The target is PSB27-H1, a chloroplast protein from Arabidopsis thaliana that takes part in the repair of photosystem II. Its binding site lies almost entirely on helices and mixes charged side chains, many of them arginines, with aromatic, aliphatic and small polar ones. Facing it is an 89-residue minibinder that makes contact mainly through its first and second helices.

Target sequence: AEDEEYIKDTSAVISKVRSTLSMQKTDPNVADAVAELREASNSWVAKYRKEKALLGKASFRDIYSALNAVSGHYVSFGPTAPIPAKRKARILEEMETAEKALTRGR

Starting binder sequence: EKKINVFESRGQYPKILKRLIKEGVDYDKADLLMWIYIKVLLDLVIELGSDEITYDDIHKKMVEVFKKRGLSEEDLKLLMKIVKEIINQ

Modelled complex:
Amino acid sequence: AEDEEYIKDTSAVISKVRSTLSMQKTDPNVADAVAELREASNSWVAKYRKEKALLGKASFRDIYSALNAVSGHYVSFGPTAPIPAKRKARILEEMETAEKALTRGR
Amino acid sequence: EKKINVFESRGQYPKILKRLIKEGVDYDKADLLMWIYIKVLLDLVIELGSDEITYDDIHKKMVEVFKKRGLSEEDLKLLMKIVKEIINQ
Repeated sequence: AEDEEYIKDTSAVISKVRSTLSMQKTDPNVADAVAELREASNSWVAKYRKEKALLGKASFRDIYSALNAVSGHYVSFGPTAPIPAKRKARILEEMETAEKALTRGR
Repeated sequence: EKKINVFESRGQYPKILKRLIKEGVDYDKADLLMWIYIKVLLDLVIELGSDEITYDDIHKKMVEVFKKRGLSEEDLKLLMKIVKEIINQ
């Protein structure tokens, strides 16, 4: 129940990060995608920050960290500024780690 | 002694990152420092049982983490100065 909703919502946010970061910088929809990701990130944090049992999960920690790294970049440099390759790789690696933890109840 | 809410203050993270870069910290190092800072805030929420924490809570834990990981005290001093300024200034 609670775990199923968390898994569903967190998987959706992971998918949104992946799709947004994979867009060509010339894609006319990139600014909208970045705005949608920011809104989804804010909603996820607001919803799950209240769940004390989730705060200790590796999945929460990794997703929270990665979401803030993504939003930090776009807020600092604008929605059309590409995330540097090293940072993008780290973000995607954290997303993969979070997804693995999520499916194992961690 | 002022308390901040860890989750409600996350809008400050881009400001801290920009200040680190403005002060001459290279992007990859600034990114690492922010990653450590964010994880420390989460650890404090868990350890203290509250998402309301103080600058002193943060500073003490950051000192411990930097020492344990062998990270630069100079980087810590700069980061914590910026954090203090942005949180309550």

Nothing here has been measured: every structure and every effect on binding is a computed prediction. Each design makes one substitution in the reference, meaning the best binder so far, which at first is the starting sequence.

Trp35, on the binder's second helix, hydrogen-bonds to the target's Ser65 and Glu94 and rests against Arg90 and Glu94. Would W35T strengthen the binder's grip?

Yes, it strengthens predicted binding, and this design becomes the reference. Thr35 only grazes the target's Ser65, while binder Tyr27 and Leu42 gain contact with target His73 and Phe60, respectively. Losing hydrogen bonds does not explain a gain, but the bulky tryptophan may hinder the rest of the helix from settling.

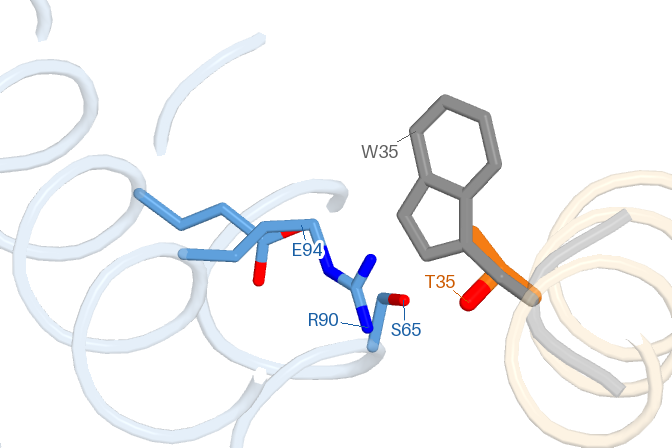
W35T, with the old side chain in gray, the new one in orange and the target's Ser65, Arg90 and Glu94 in blue. Dashes in these pictures mark polar contacts in a single prediction; the discussion ignores those that don't recur across predictions.

Leu17, on the binder's first helix, lies against the target's Gly72. If the L17W design were built, would it beat the reference?

Most likely yes, though the predicted gain is slight, and the substitution is carried forward. Trp17 reaches the target's Phe77 and Arg87. A broad indole ring suits both aromatic and arginine neighbours, which may just outweigh the loss of a hydrogen bond from the backbone of binder Pro14 to target Ser76.

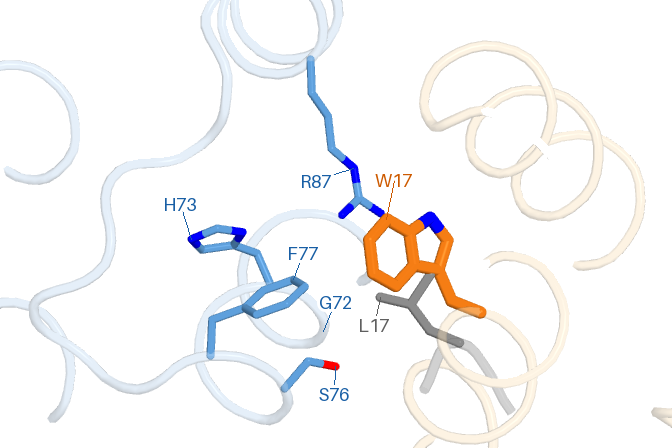
L17W beside the target's Gly72, His73, Ser76, Phe77 and Arg87.

Asp51, in a binder loop, forms a salt bridge with the target's Arg49. Does D51E improve binding?

No, modelled binding is neither better nor worse, and the reference keeps Asp51. Glu51 makes the same salt bridge, suggesting that the loop can absorb a longer side chain of the same charge.

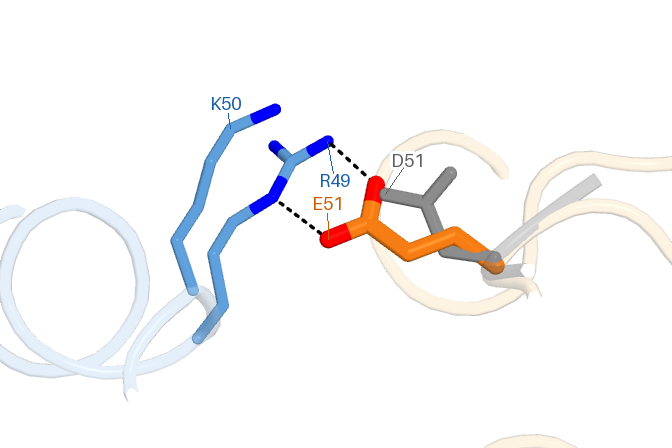
D51E with the target's Arg49 and Lys50.

Leu42, on the binder's second helix, nestles against the target's Phe60, Arg61 and Tyr64. Does L42M cost anything in binding?

Yes, predicted binding drops, so the leucine stays. Met42 still meets the target's Arg61 and Tyr64 but loses Phe60. Both side chains are hydrophobic and similar in size, so the difference probably lies in shape, with branched leucine fitting better than flexible methionine.

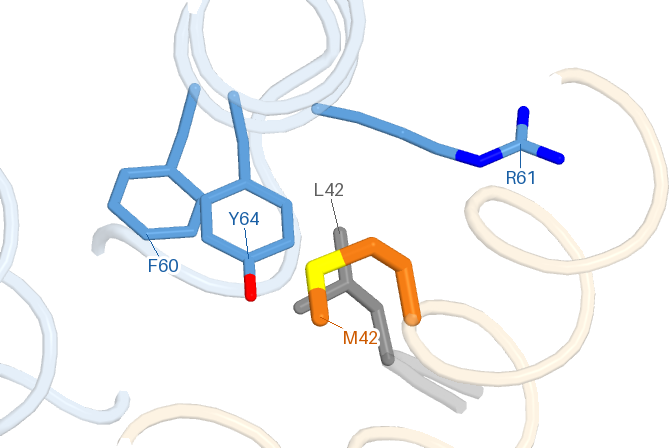
L42M with the target's Phe60, Arg61 and Tyr64.

Tyr13, on the binder's first helix, leans on the target's Asn68. Would Y13F be expected to raise or lower binding relative to the reference?

Neither: computed binding is about the same, and the substitution is not kept. Phe13 also rests on that asparagine, so the ring seems to supply the contact with little help from the hydroxyl.

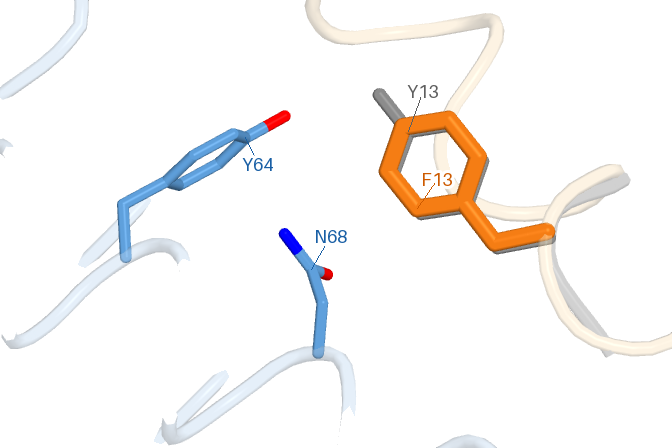
Y13F with the target's Tyr64 and Asn68.

Met34, on the binder's second helix, has no lasting contact with the target. Would M34N tighten the binder's hold?

Yes, the predicted hold is stronger, and this design becomes the reference. Asn34 only brushes the target's Arg87, while binder Ile38 and Lys39 gain contact with target Ser65. A small polar residue may sit more comfortably near the arginine or let the helix settle, but its own contact is too faint to establish the cause.

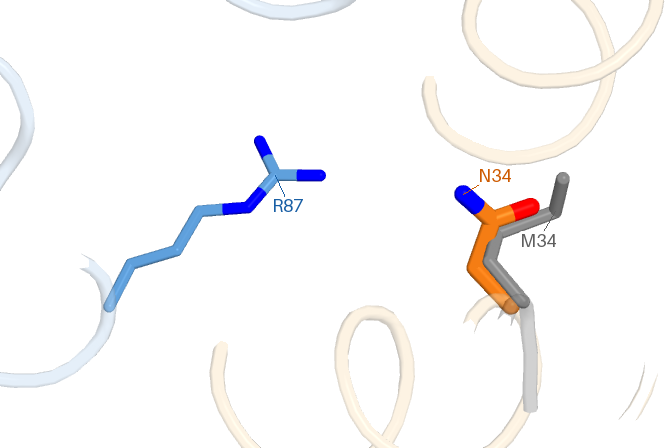
M34N with the target's Arg87.

Asp28, on the binder's second helix, touches the target's Lys86 and forms a salt bridge with it. Assuming D28N were built, would it outperform the reference?

Probably not; the two are predicted to be even, and Asp28 remains. Asn28 stays against the lysine without the charge pairing. That salt bridge apparently adds little, as is common when water competes for the charges.

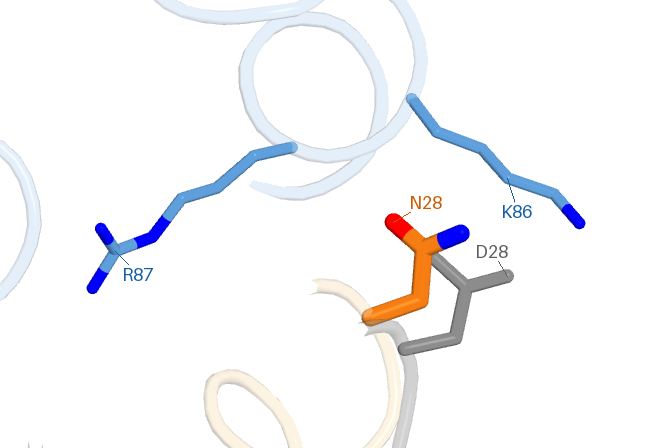
D28N with the target's Lys86 and Arg87.

Asp43, further along the same binder helix, forms a salt bridge with the target's Arg61. Is D43S an improvement?

No, it is a predicted regression and is set aside. Ser43 hydrogen-bonds to the arginine, but a neutral hydroxyl probably cannot replace the attraction of a carboxylate. Negative charge may be especially useful here because the binder's own positive Lys39 lies close to that arginine.

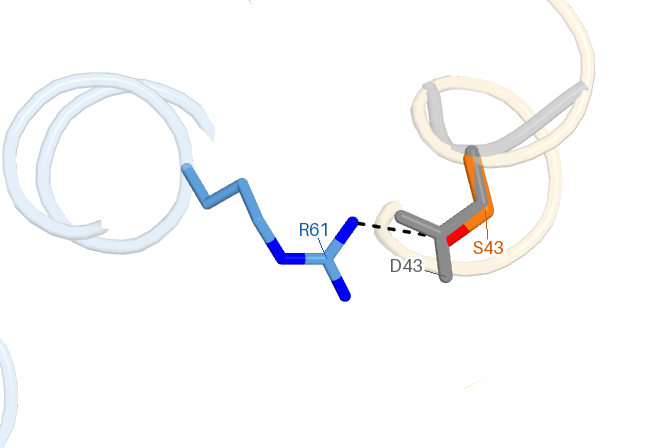
D43S with the target's Arg61.

Ile38, on the binder's second helix, sits against the target's Tyr64 and Ser65. Does I38W carry a cost in binding?

Yes, the predicted loss is large, and the reference is unchanged. Despite its size, Trp38 finds no stable contact with the target, and the salt bridge from binder Glu8 to target Arg49 disappears. The ring probably cannot fit where isoleucine does and shifts the wider interface.

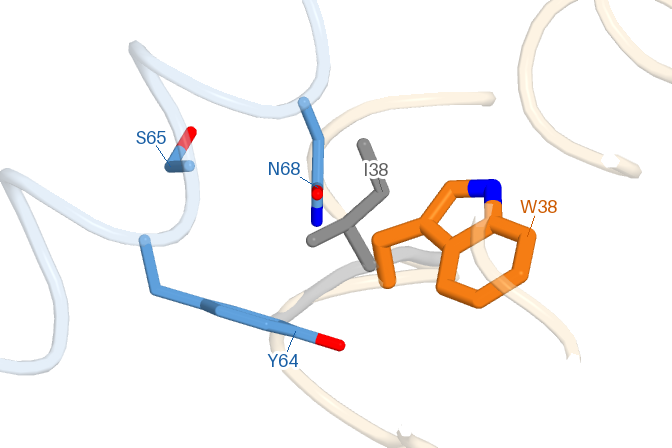
I38W with the target's Tyr64, Ser65 and Asn68.

With Asn34 now in the binder, its Tyr13 still rests on the target's Asn68. Would Y13F raise or lower binding in this setting?

Neither; predicted binding is again about level, and the tyrosine stays. Phe13 preserves the contact with the asparagine, supporting the idea that the hydroxyl is dispensable in both backgrounds.

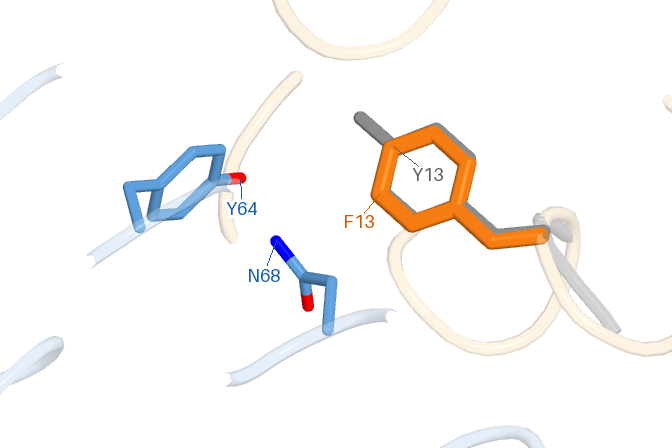
Y13F beside the target's Tyr64 and Asn68.

Asp31, on the binder's second helix, lies against the target's Arg87 and Arg90 and forms salt bridges with them. Would D31Q strengthen the grip?

No, it greatly weakens the modelled grip, so Asp31 is retained. Gln31 touches and hydrogen-bonds to the target's Arg87 but no longer engages Arg90. The likely reason is that a neutral amide cannot balance neighbouring positive charges as a carboxylate does, though its extra length may also matter.

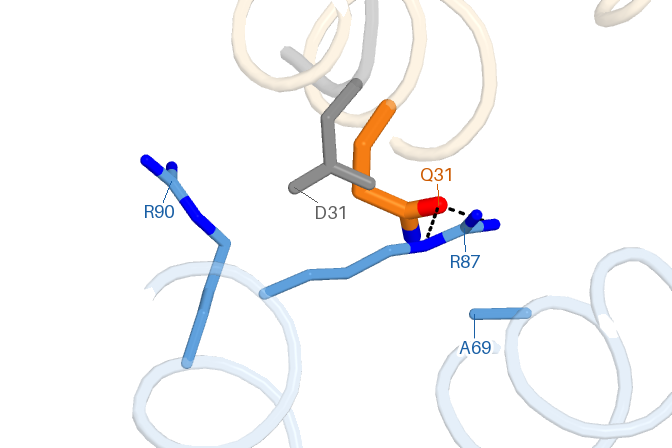
D31Q with the target's Ala69, Arg87 and Arg90.

Trp17, on the binder's first helix, contacts the target's Phe77 and Arg87. If W17M were made, would it bind better than the reference?

Probably not; they come out even in the prediction, and Trp17 stays. Met17 only skims the target's Arg87, while binder Tyr27 and Thr35 gain hydrogen bonds to target Arg87 and Arg90, respectively. These may compensate for the missing ring, which does not appear essential.

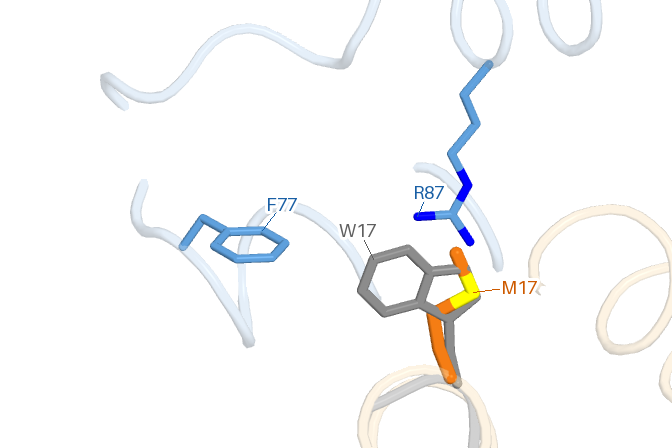
W17M with the target's Phe77 and Arg87.

Does I38Y, which replaces the binder isoleucine lying against the target's Tyr64 and Ser65, represent an improvement?

No, it is a large regression in computed binding and is not adopted. Tyr38 makes only glancing contact with the target's Tyr64 and Asn68, and binder Tyr27 comes away from target Pro84 and Arg87. As with tryptophan, a long, flat side chain seems to be the wrong shape for this spot.

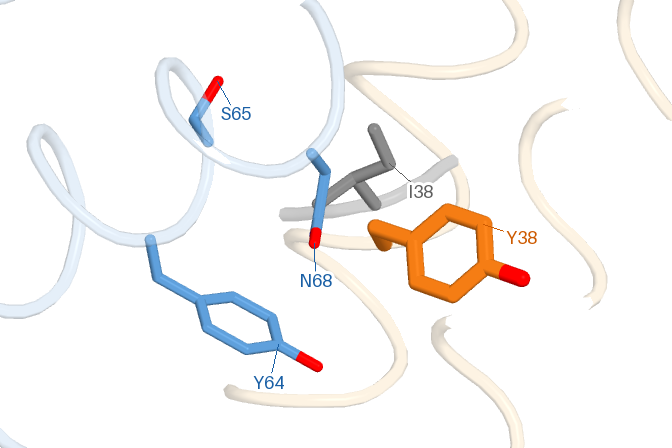
I38Y with the target's Tyr64, Ser65 and Asn68.

I38S puts a small polar residue in place of the same binder isoleucine, next to the target's Tyr64 and Ser65. Does it cost any binding?

Yes, predicted binding falls steeply, and Ile38 stays. Ser38 hardly reaches the target's Tyr64, Ser65 and Asn68, probably leaving the space underfilled. Together with the aromatic substitutions, this suggests that the position needs compact hydrophobic bulk.

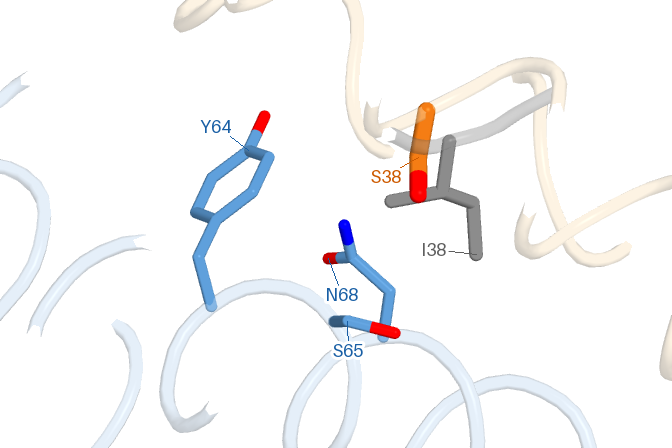
I38S with the target's Tyr64, Ser65 and Asn68.

Relative to the reference, where binder Asp43 pairs with the target's Arg61, would D43Q be expected to raise or lower binding?

Lower it, according to the prediction, so the aspartate is kept. Gln43, like serine, offers the arginine a hydrogen bond in place of a salt bridge. Since a short and a long neutral side chain both fall behind, charge is probably what matters.

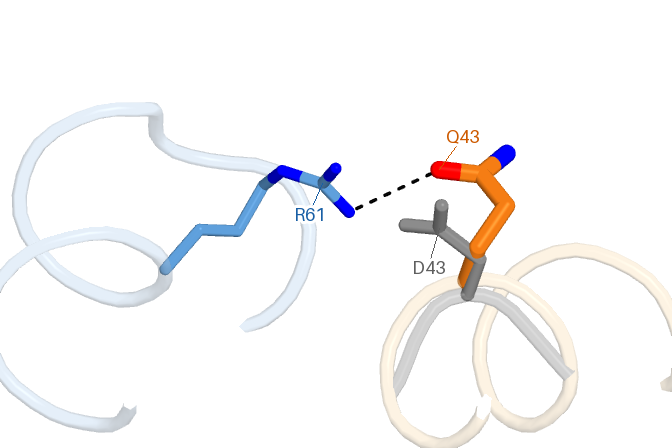
D43Q with the target's Arg61.

The binder's Asp28 rests against the target's Lys86 and pairs with its charge. Would D28Y give a firmer grip?

No, predicted binding stays roughly where it was, and the reference keeps Asp28. Tyr28 lies against the lysine without a salt bridge, while binder Asp51 gains one with target Lys52. With both asparagine and tyrosine tolerated, this position seems to depend little on charge or size.

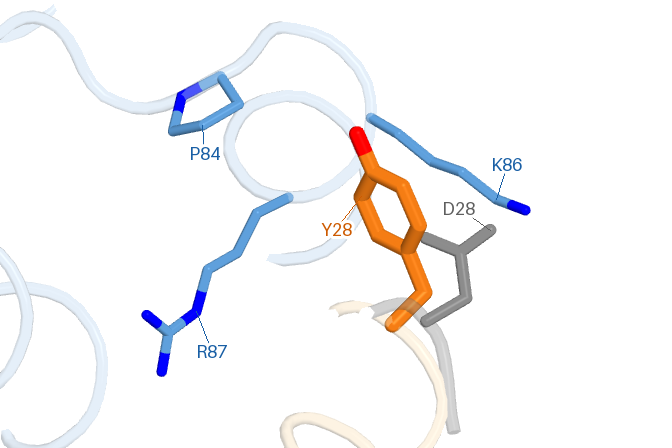
D28Y with the target's Pro84, Lys86 and Arg87.

Arg10, on the binder's first helix, hydrogen-bonds to the target's Asn42 and Asn68 and lies along Val45 and Tyr64. Assuming the R10Q design were built, would it beat the reference?

Probably not; it is predicted to fall far short, and the reference stands. Gln10 retains only a faint contact with the target's Asn68. Arginine combines a long stem for packing with a tip rich in hydrogen-bond donors, and glutamine is probably too short to span the same patch.

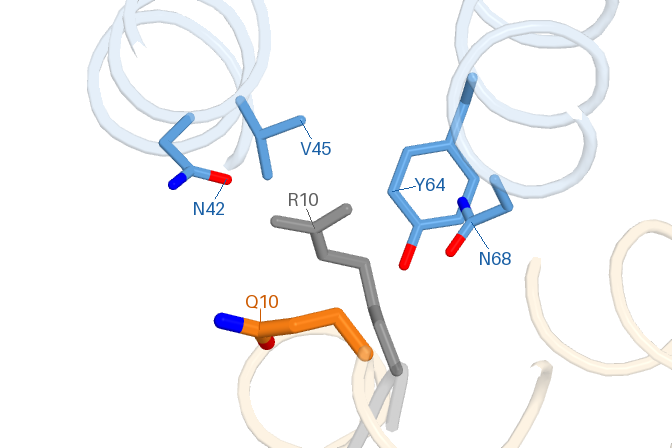
R10Q with the target's Asn42, Val45, Tyr64 and Asn68.

The binder's Leu42 sits among the target's Phe60, Arg61 and Tyr64. Does L42Y represent an improvement in binding?

No, it is a large predicted regression, and the leucine is retained. Tyr42 keeps those neighbours, reaches the target's Leu55 and hydrogen-bonds to its backbone, so its own contacts do not explain the loss. Elsewhere, binder Pro14 and Asp31 stop resting against target Gly72 and Arg90, respectively, hinting that the larger ring displaces the binder. As with methionine, the shape probably fits less well than that of leucine.

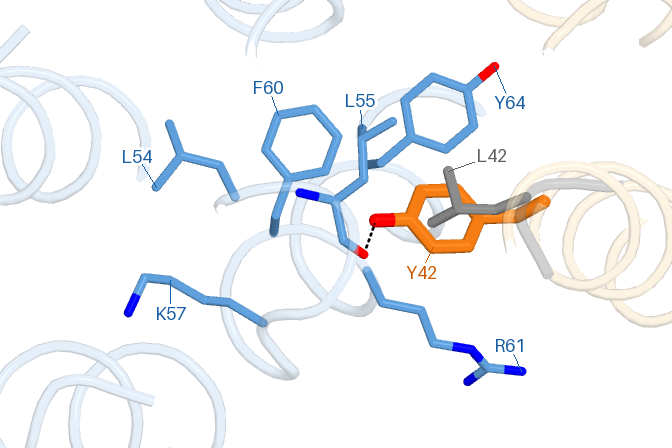
L42Y with the target's Leu54, Leu55, Lys57, Phe60, Arg61 and Tyr64.

The best design overall carries W35T, L17W and M34N. It is predicted to bind far better than the starting binder, and its interface is modelled with confidence.

Final binder sequence: EKKINVFESRGQYPKIWKRLIKEGVDYDKADLLNTIYIKVLLDLVIELGSDEITYDDIHKKMVEVFKKRGLSEEDLKLLMKIVKEIINQ

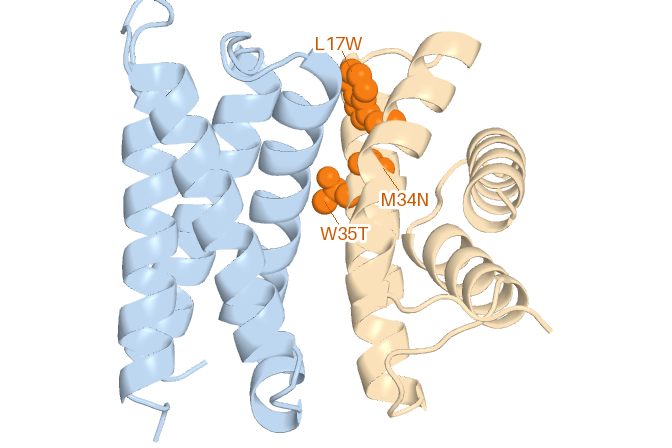
The whole final complex, with the target in pale blue, the binder in pale orange and the side chains that differ from the start as orange spheres.

What, then, does this target want from a binder?

The predictions favor compact, branched hydrophobic side chains at binder positions 38 and 42, with isoleucine against the target's Tyr64 and Ser65 and leucine against its Phe60, Arg61 and Tyr64. They also favor aspartates at binder positions 31 and 43, the first facing target Arg87 and Arg90 and the second facing Arg61, and a long arginine at binder position 10 to reach target Asn42 and Asn68. At binder positions 34 and 35, small polar residues are preferred to the bulkier originals, although they hardly touch the target. Tryptophan at binder position 17 has a slight edge over leucine, with methionine about as good, while binder positions 13, 28 and 51 tolerate the substitutions tried.

The predictions argue against aromatic rings at binder positions 38 and 42, serine at 38, methionine at 42, neutral side chains at 31 and 43, and a shorter, uncharged one at 10. They reward matching shape and well-placed charge more than added bulk or extra contacts.